A binder for this site on a polyketide cyclase from Branchiibius has two kinds of chemistry to satisfy. The target presents a broad greasy surface of leucines, valines and prolines, and beside it a strand edge with exposed backbone groups, flanked by arginines. The starting minibinder, 65 residues long, lays two helices on the greasy surface and a short strand along the edge. All structures and binding outcomes here come from computation, not measurement.

Target sequence: MRRQVAVRGDAPLEVAWHRYVDLDAWPDWSPQIRGVLCDQRTLAPGLRGTVQGLLGVGVPFEVLSVDTAARQWVWRASLLGSAVEMTHLLRTDGDQTVATLIAEGPAIVVLPYLPLATVALGRLTRA

Starting binder: SSYRDFFARKQRELAELREELRRDPDSEEAKLRLLRLMSEIMAEVFKRLAPEDPGWEIEYFEEDE

This is the structural model for those sequences.
Amino acid sequence: MRRQVAVRGDAPLEVAWHRYVDLDAWPDWSPQIRGVLCDQRTLAPGLRGTVQGLLGVGVPFEVLSVDTAARQWVWRASLLGSAVEMTHLLRTDGDQTVATLIAEGPAIVVLPYLPLATVALGRLTRA
Amino acid sequence: SSYRDFFARKQRELAELREELRRDPDSEEAKLRLLRLMSEIMAEVFKRLAPEDPGWEIEYFEEDE
Repeated sequence: MRRQVAVRGDAPLEVAWHRYVDLDAWPDWSPQIRGVLCDQRTLAPGLRGTVQGLLGVGVPFEVLSVDTAARQWVWRASLLGSAVEMTHLLRTDGDQTVATLIAEGPAIVVLPYLPLATVALGRLTRA
Repeated sequence: SSYRDFFARKQRELAELREELRRDPDSEEAKLRLLRLMSEIMAEVFKRLAPEDPGWEIEYFEEDE
């Protein structure tokens, strides 16, 4: 299953991009993330770690690509052999920043994940 | 509060599933139940946190290719 969403906000693009890049900031805008267990704190290709979710559930992840010029990055989160691949894109549209998320994976995960992610993207793009 | 009751039930279900997976790490049924549990939690969190008027706009697009 592949689905996408786009969220608009008033944050400058550089501010929203930095919120993606700084793993210590993820709990500040993503309500389902309590913390990130990772040896590095800056987003980079090949980075591996574990997202600490609600109820203490850990979700292993790998960053597949980071393209700063395109303001795009891709990562994969997996649990028990099921994986969701997530593509994030930022662009400007007038005075606003548009955050796009494309999620691909099992329907049982993608369908409830994508609506929750719109809350996170709203916070990511908030001035 | 139904929110606290919901999460208390999910914590108990999680504990049961973790114990089942400890006894049988290859149980596909227990793995599927864990995925369903996570999906239920995500859906409930969205219902509780969905903004009414947070000062941003949310657009939802579906693309099936």

Each candidate carries several binder edits and is compared with the template, the best design up to that point. Residues belong to the binder unless marked as the target's.

With Ile41Trp/Phe46Met/Ile58Asn/Glu65Tyr, predicted affinity falls sharply. In the template, Ile41 rests on target Leu54 and Leu55, Phe46 on target Pro115, Leu116 and Val119, and Ile58 on target Val7 and Thr118; Glu65 has no stable partner. The candidate has no reliable pose, perhaps because three nonpolar contacts change shape or polarity at once.

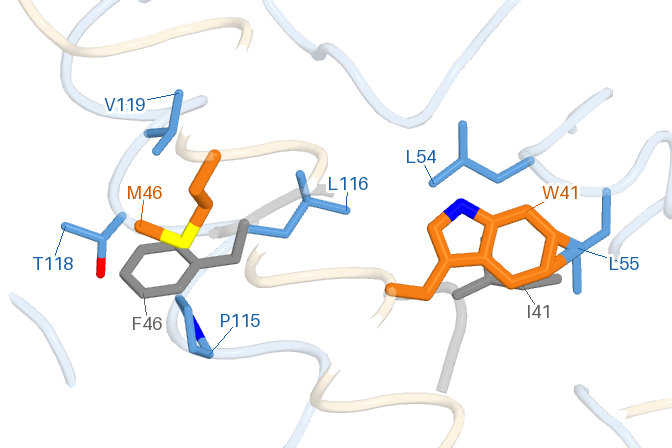
Phe46Met and Ile41Trp near target Leu54, Leu55 and Leu116, with old side chains gray, new ones orange and target residues blue. In every panel, a dashed line is a polar contact in that particular model; the discussion ignores those that don't recur across predictions.

Leu14Tyr/Met42Ile/Glu59Met/Tyr60Pro makes the modelled interaction much weaker, and its placement is uncertain. Met42 normally reaches target Pro112, Tyr113 and Leu116, while Glu59 pairs its backbone with target Ala6 and its charge with target Arg8. Methionine cannot form that salt bridge, and proline, lacking an amide hydrogen, probably disrupts strand pairing.

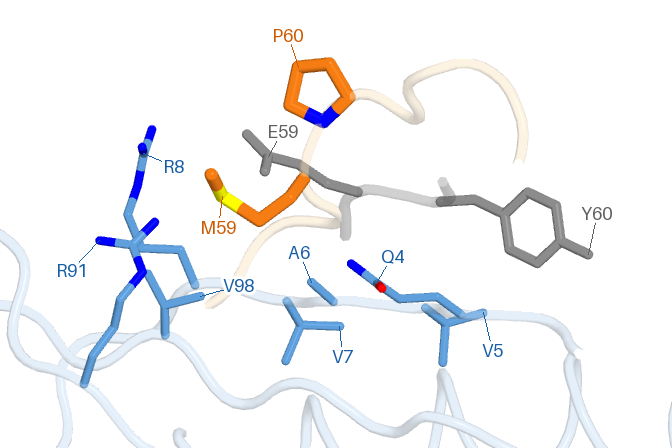
Glu59Met and Tyr60Pro beside target Val5, Ala6 and Arg8.

For Gln11Arg/Ser39Ala/Glu44Arg/Phe61Ala, predicted binding is improved, and all four edits enter the template. Ala39 gives up serine's hydrogen bond to the backbone of target Ile108 but stays against target Pro112. Arg11 only grazes target Leu55, position 44 remains without a partner, and Ala61 loses its backbone pairing with target Gln4. These contacts do not explain the gain, though alanine may stabilize the second helix.

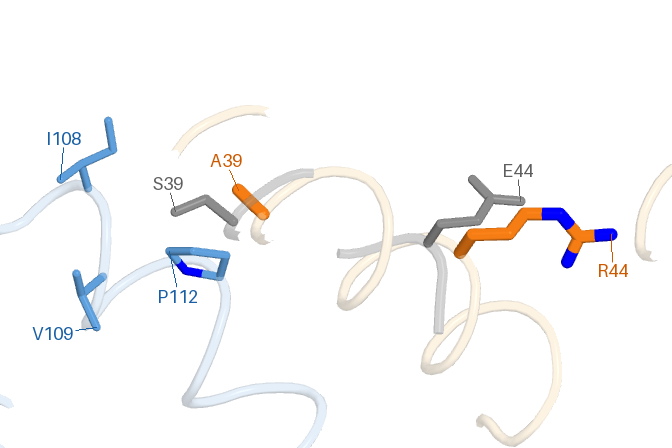
Ser39Ala and Glu44Arg with target Ile108, Val109 and Pro112.

Predicted affinity falls with Lys31Arg/Leu35Ile/Ile58Val/Tyr60Ile, so the template stays. Arg31 adds hydrogen bonds to target Ser82 and the backbone of target Leu80, which lysine only brushes. The other edited positions keep their partners, while Ala61 loses touch with target Gln4. A subtler cost, such as β-branched Ile35 within a helix, may outweigh the new bonds.

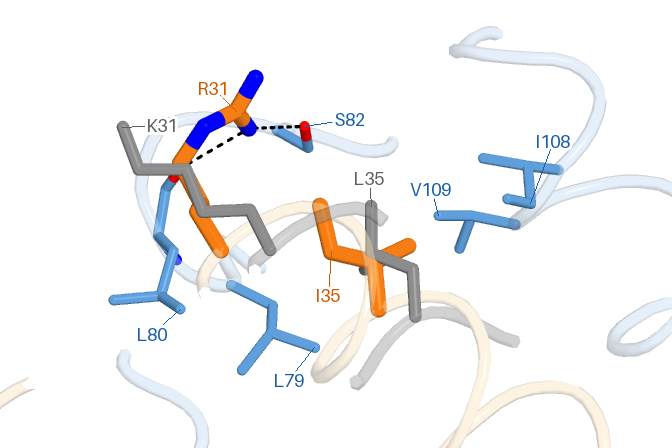
Leu35Ile and Lys31Arg near target Leu80, Ser82 and Ile108.

Met38Arg/Ile58Leu/Glu63Gln/Glu65His is predicted to be very harmful and yields no dependable pose. It puts a charge where Met38 meets target Val57, and removes the acid that pairs position 65 with target Arg3. Either change could contribute.

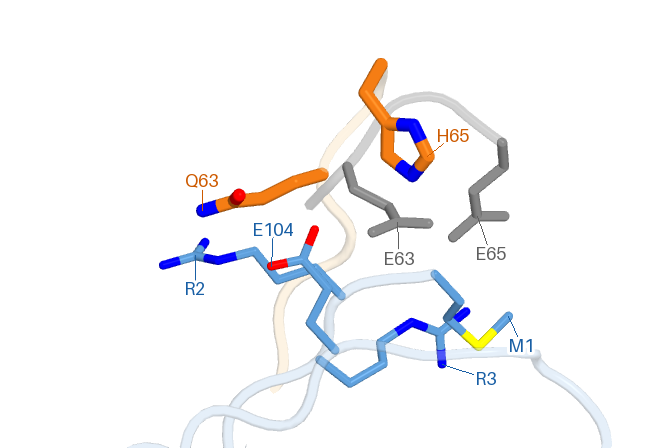
Glu63Gln and Glu65His near target Arg2 and Arg3, with the candidate overlaid on the template's pose.

Under Arg11Lys/Lys31Asn/Glu57Asp, predicted binding is greatly reduced, with no trustworthy placement. Positions 11 and 31 make only glancing contacts in the template, but Glu57 forms a salt bridge with target Arg8. The shorter aspartate might not reach, although that hardly explains so large a loss.

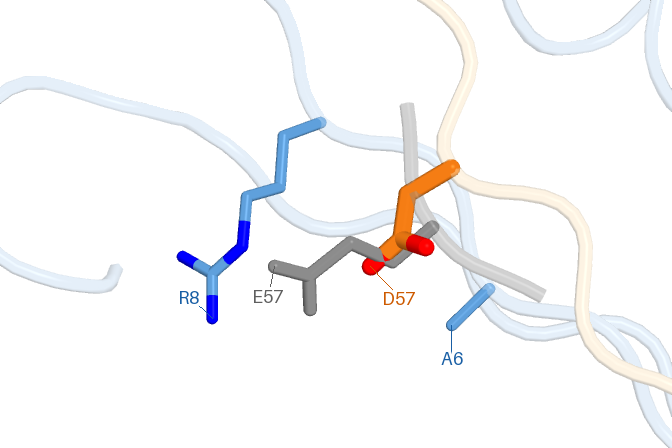
Glu57Asp beside target Ala6 and Arg8, with the candidate overlaid on the template's pose.

The modelled interaction gets far weaker with Lys10Trp/Phe46Tyr/Pro51Tyr, and the pose is unresolved. Lys10 and Pro51 contribute little direct contact, whereas Phe46 lies against target Pro115, Leu116 and Val119. A hydroxyl may be unwelcome in that nonpolar patch, or replacing the loop proline may disturb the binder's shape.

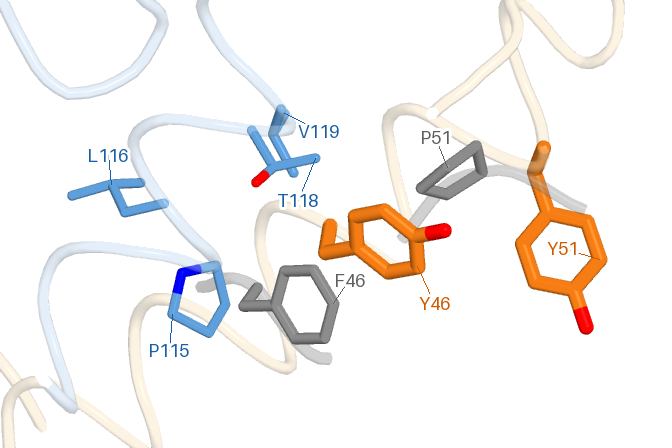
Phe46Tyr and Pro51Tyr with target Pro115, Leu116 and Val119.

Lys31Arg/Ala43Leu/Leu49Ile/Asp64Val is predicted to be helpful, and the whole set is carried forward. Arg31 again hydrogen-bonds to target Leu80 and Ser82. Leu43 reaches target Pro112, which alanine does not, and Ile49 keeps leucine's contacts with target Pro31 and Val119. Val64 pairs its backbone with target Arg2, where aspartate has no lasting contact. Added nonpolar contact and longer strand pairing plausibly help, but no edit can be credited alone.

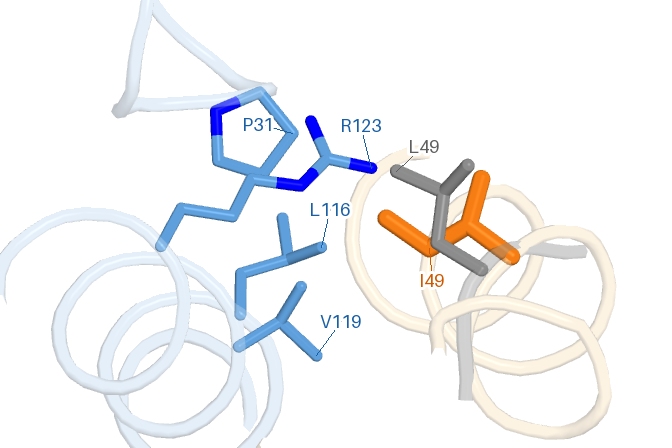
Leu49Ile among target Pro31, Leu116 and Val119.

Predicted affinity rises with Phe7Met/Leu34Ala/Tyr60Asn, which becomes the template. Met7 takes over the contact with target Leu55, and Asn60 keeps the backbone bond to target Ala6, which needs no aromatic ring. Ala34 largely withdraws from target Leu80, and Leu14 leaves target Val57. The contacts offer no clear reason for the improvement.

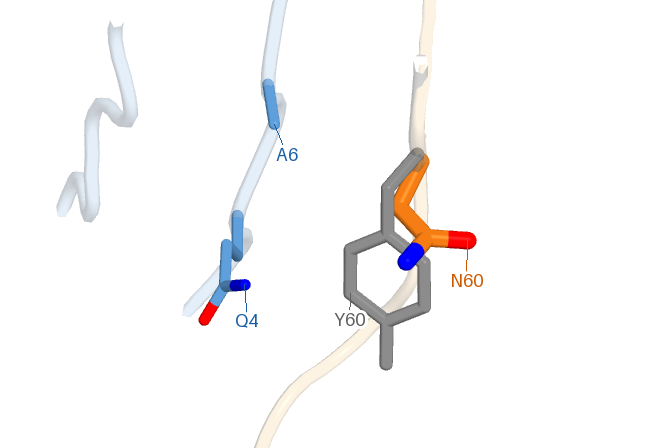
Tyr60Asn beside target Gln4 and Ala6.

With Arg31Ile/Phe46Tyr/Glu62His/Val64Trp, predicted binding drops steeply and no convincing pose emerges. Isoleucine cannot supply arginine's hydrogen bonds to target Leu80 and Ser82, and positions 62 and 64 both change where they pair with the target strand. Tyr46 again accompanies a large loss, which casts suspicion on it without isolating it.

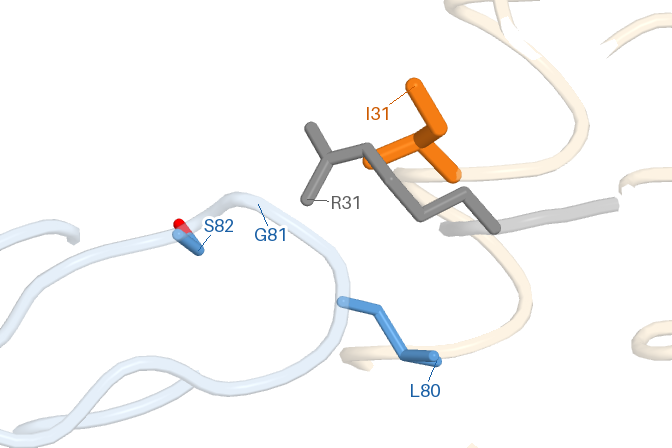
Arg31Ile near target Leu80, Gly81 and Ser82.

Leu37Val/Ile58Leu/Glu63Val leaves predicted binding essentially unchanged and is not adopted. Position 37 stays off the interface, Leu58 loses contact with target Thr118, and Val63 still touches target Arg3 without the salt bridge. Several other contacts lapse, while Met38 gains target Leu79. The bridge seems dispensable here, and Ile58Leu looks a less likely cause of the earlier loss that included it.

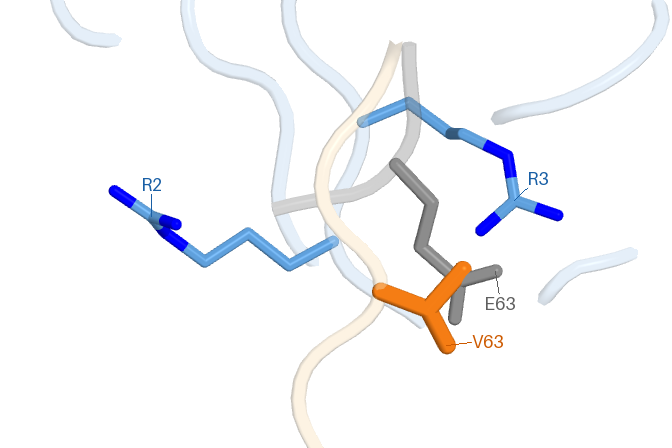
Glu63Val beside target Arg2 and Arg3.

Arg11Met/Arg31Gln/Glu59Leu/Glu63Ala brings a large fall in predicted affinity and leaves the binding mode uncertain. The salt bridges from Glu59 to target Arg8 and from Glu63 to target Arg3 both become impossible, and glutamine has less reach than Arg31. Since Glu63 can be replaced without predicted loss, positions 59 and 31 are likelier suspects, though Met11 is not excluded.

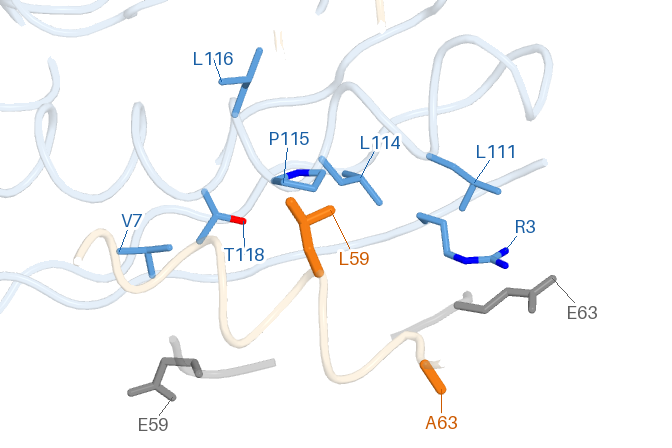
Glu59Leu and Glu63Ala with target Arg3, Val7 and Thr118, the candidate overlaid on the template's pose.

Trp56Gly/Glu59Asp/Glu63Val is predicted to be harmless but no better, so the template stands. Glycine gives up most of tryptophan's contact with target Val7, Val119 and Gly122. Asp59 keeps the backbone bond to target Ala6 and forms salt bridges with target Arg8 and Arg91, while Asp53 gains bridges to target Arg123 and Arg126. These charge pairs may offset the missing ring.

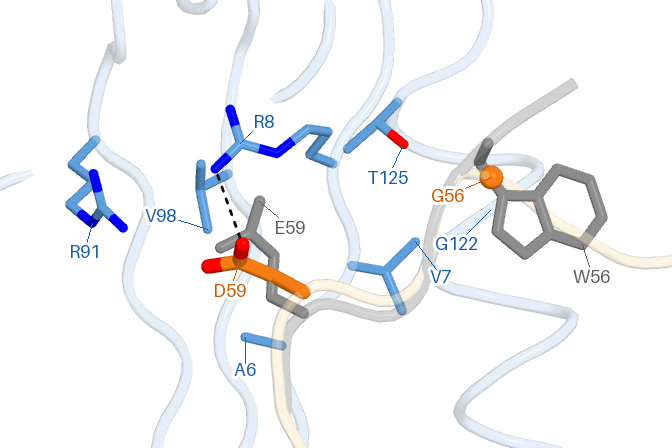
Glu59Asp and Trp56Gly near target Arg8, Arg91 and Gly122.

The modelled interaction holds about level with Val45Thr/Trp56Gly/Glu57Leu/Glu59Asp, which is also set aside. Thr45 retains target Leu116 but loses target Leu54. Gly56 takes over the backbone bond to target Arg8 from position 57, suggesting that the strand slips. Asp59 now only skims the target and Val64 loses its pairing with target Arg2, so this bonding pattern appears negotiable.

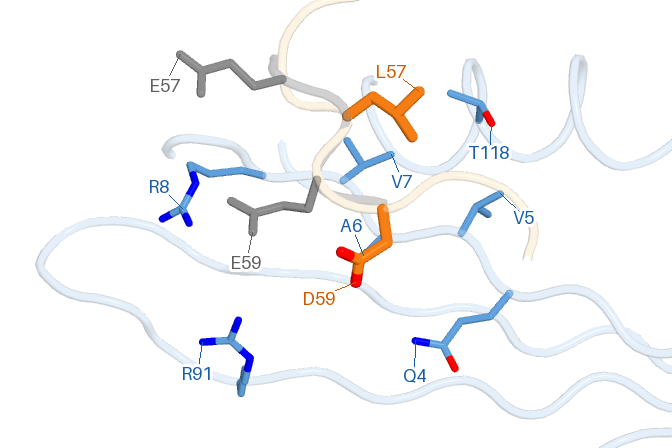
Glu59Asp and Glu57Leu along target Val5, Ala6, Val7 and Arg8.

For Ala39Val/Glu57Asp/Glu59Ala/Glu63Tyr, predicted binding is severely reduced. Asp57 and Ala59 lose their hold on the target strand, and Tyr63 moves to target Val5 and Leu114. Val39 adds contact with target Ile108, but Met42 loses target Pro112 and Tyr113, suggesting that the helix is displaced as well as the strand.

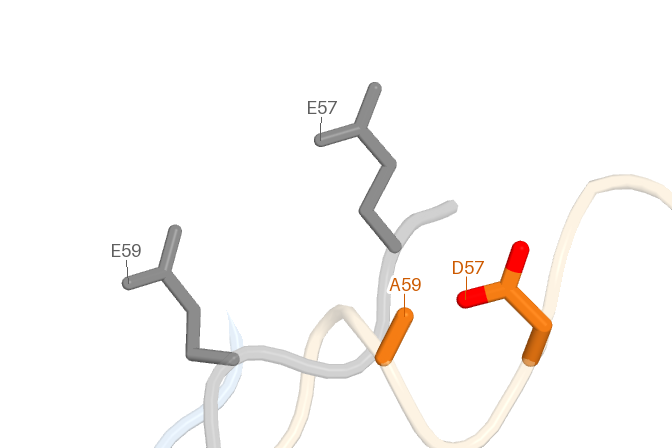
Glu59Ala and Glu57Asp, with the template overlaid on the candidate's pose and no target residue close enough to draw.

Val45Pro/Ala50Val/Glu59Arg/Glu63Asp makes the modelled interaction far weaker, with no credible pose. Proline probably distorts the helix where Val45 meets target Leu54 and Leu116, and Arg59 would face the like charge of target Arg8.

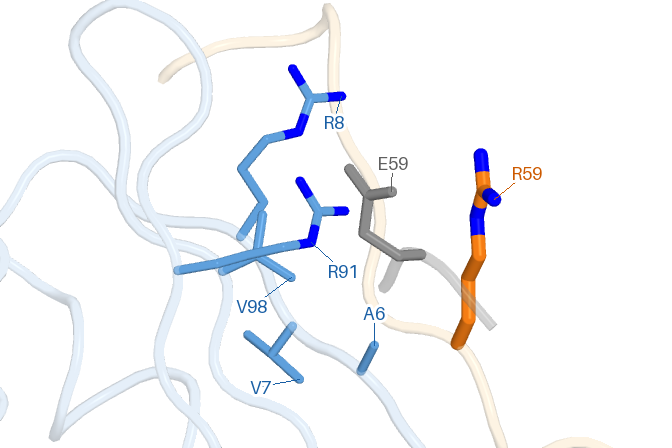
Glu59Arg near target Arg8 and Arg91, with the candidate overlaid on the template's pose.

The best design overall combines Gln11Arg/Ser39Ala/Glu44Arg/Phe61Ala, Lys31Arg/Ala43Leu/Leu49Ile/Asp64Val and Phe7Met/Leu34Ala/Tyr60Asn. Its predicted binding is far stronger than the start's, and its interface is modelled with confidence.

Final binder: SSYRDFMARKRRELAELREELRRDPDSEEARLRALRLMAEIMLRVFKRIAPEDPGWEIENAEEVE

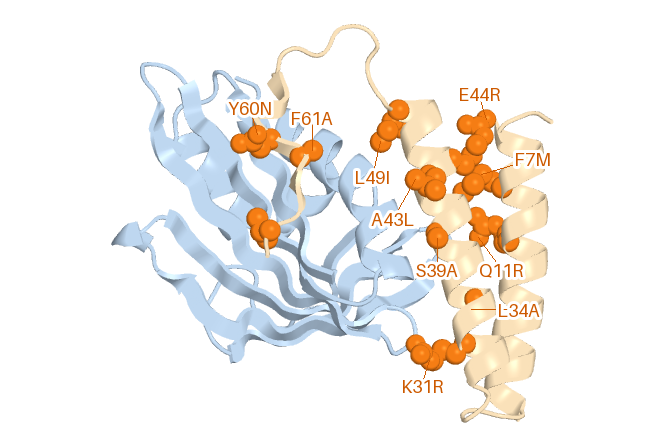
The whole final complex, with the target pale blue, the binder pale orange and side chains that differ from the start as orange spheres.

The predictions favor a binder that engages both parts of the site, although no edit is tested alone. The second helix carries the nonpolar interface: Met38, Ile41 and Val45 cover target Val57, Leu55 and Leu54, while Met42, Leu43, Phe46 and Ile49 cover the face from target Pro112 to Val119. Small Ala39 fits beside target Pro112, and Arg31 supplies a long hydrogen-bond donor for target Leu80 and Ser82.

The strand does best in the models when paired along target Arg2 to Arg8, with an acid at position 59; every candidate lacking that acid has much weaker predicted binding. Trp56 and Glu63 appear more replaceable, and positions 60 and 61 need no aromatic ring. The predictions argue against proline within the helix or strand, charge at position 38, tyrosine at 46, aspartate at 57 and a positive side chain facing target Arg8.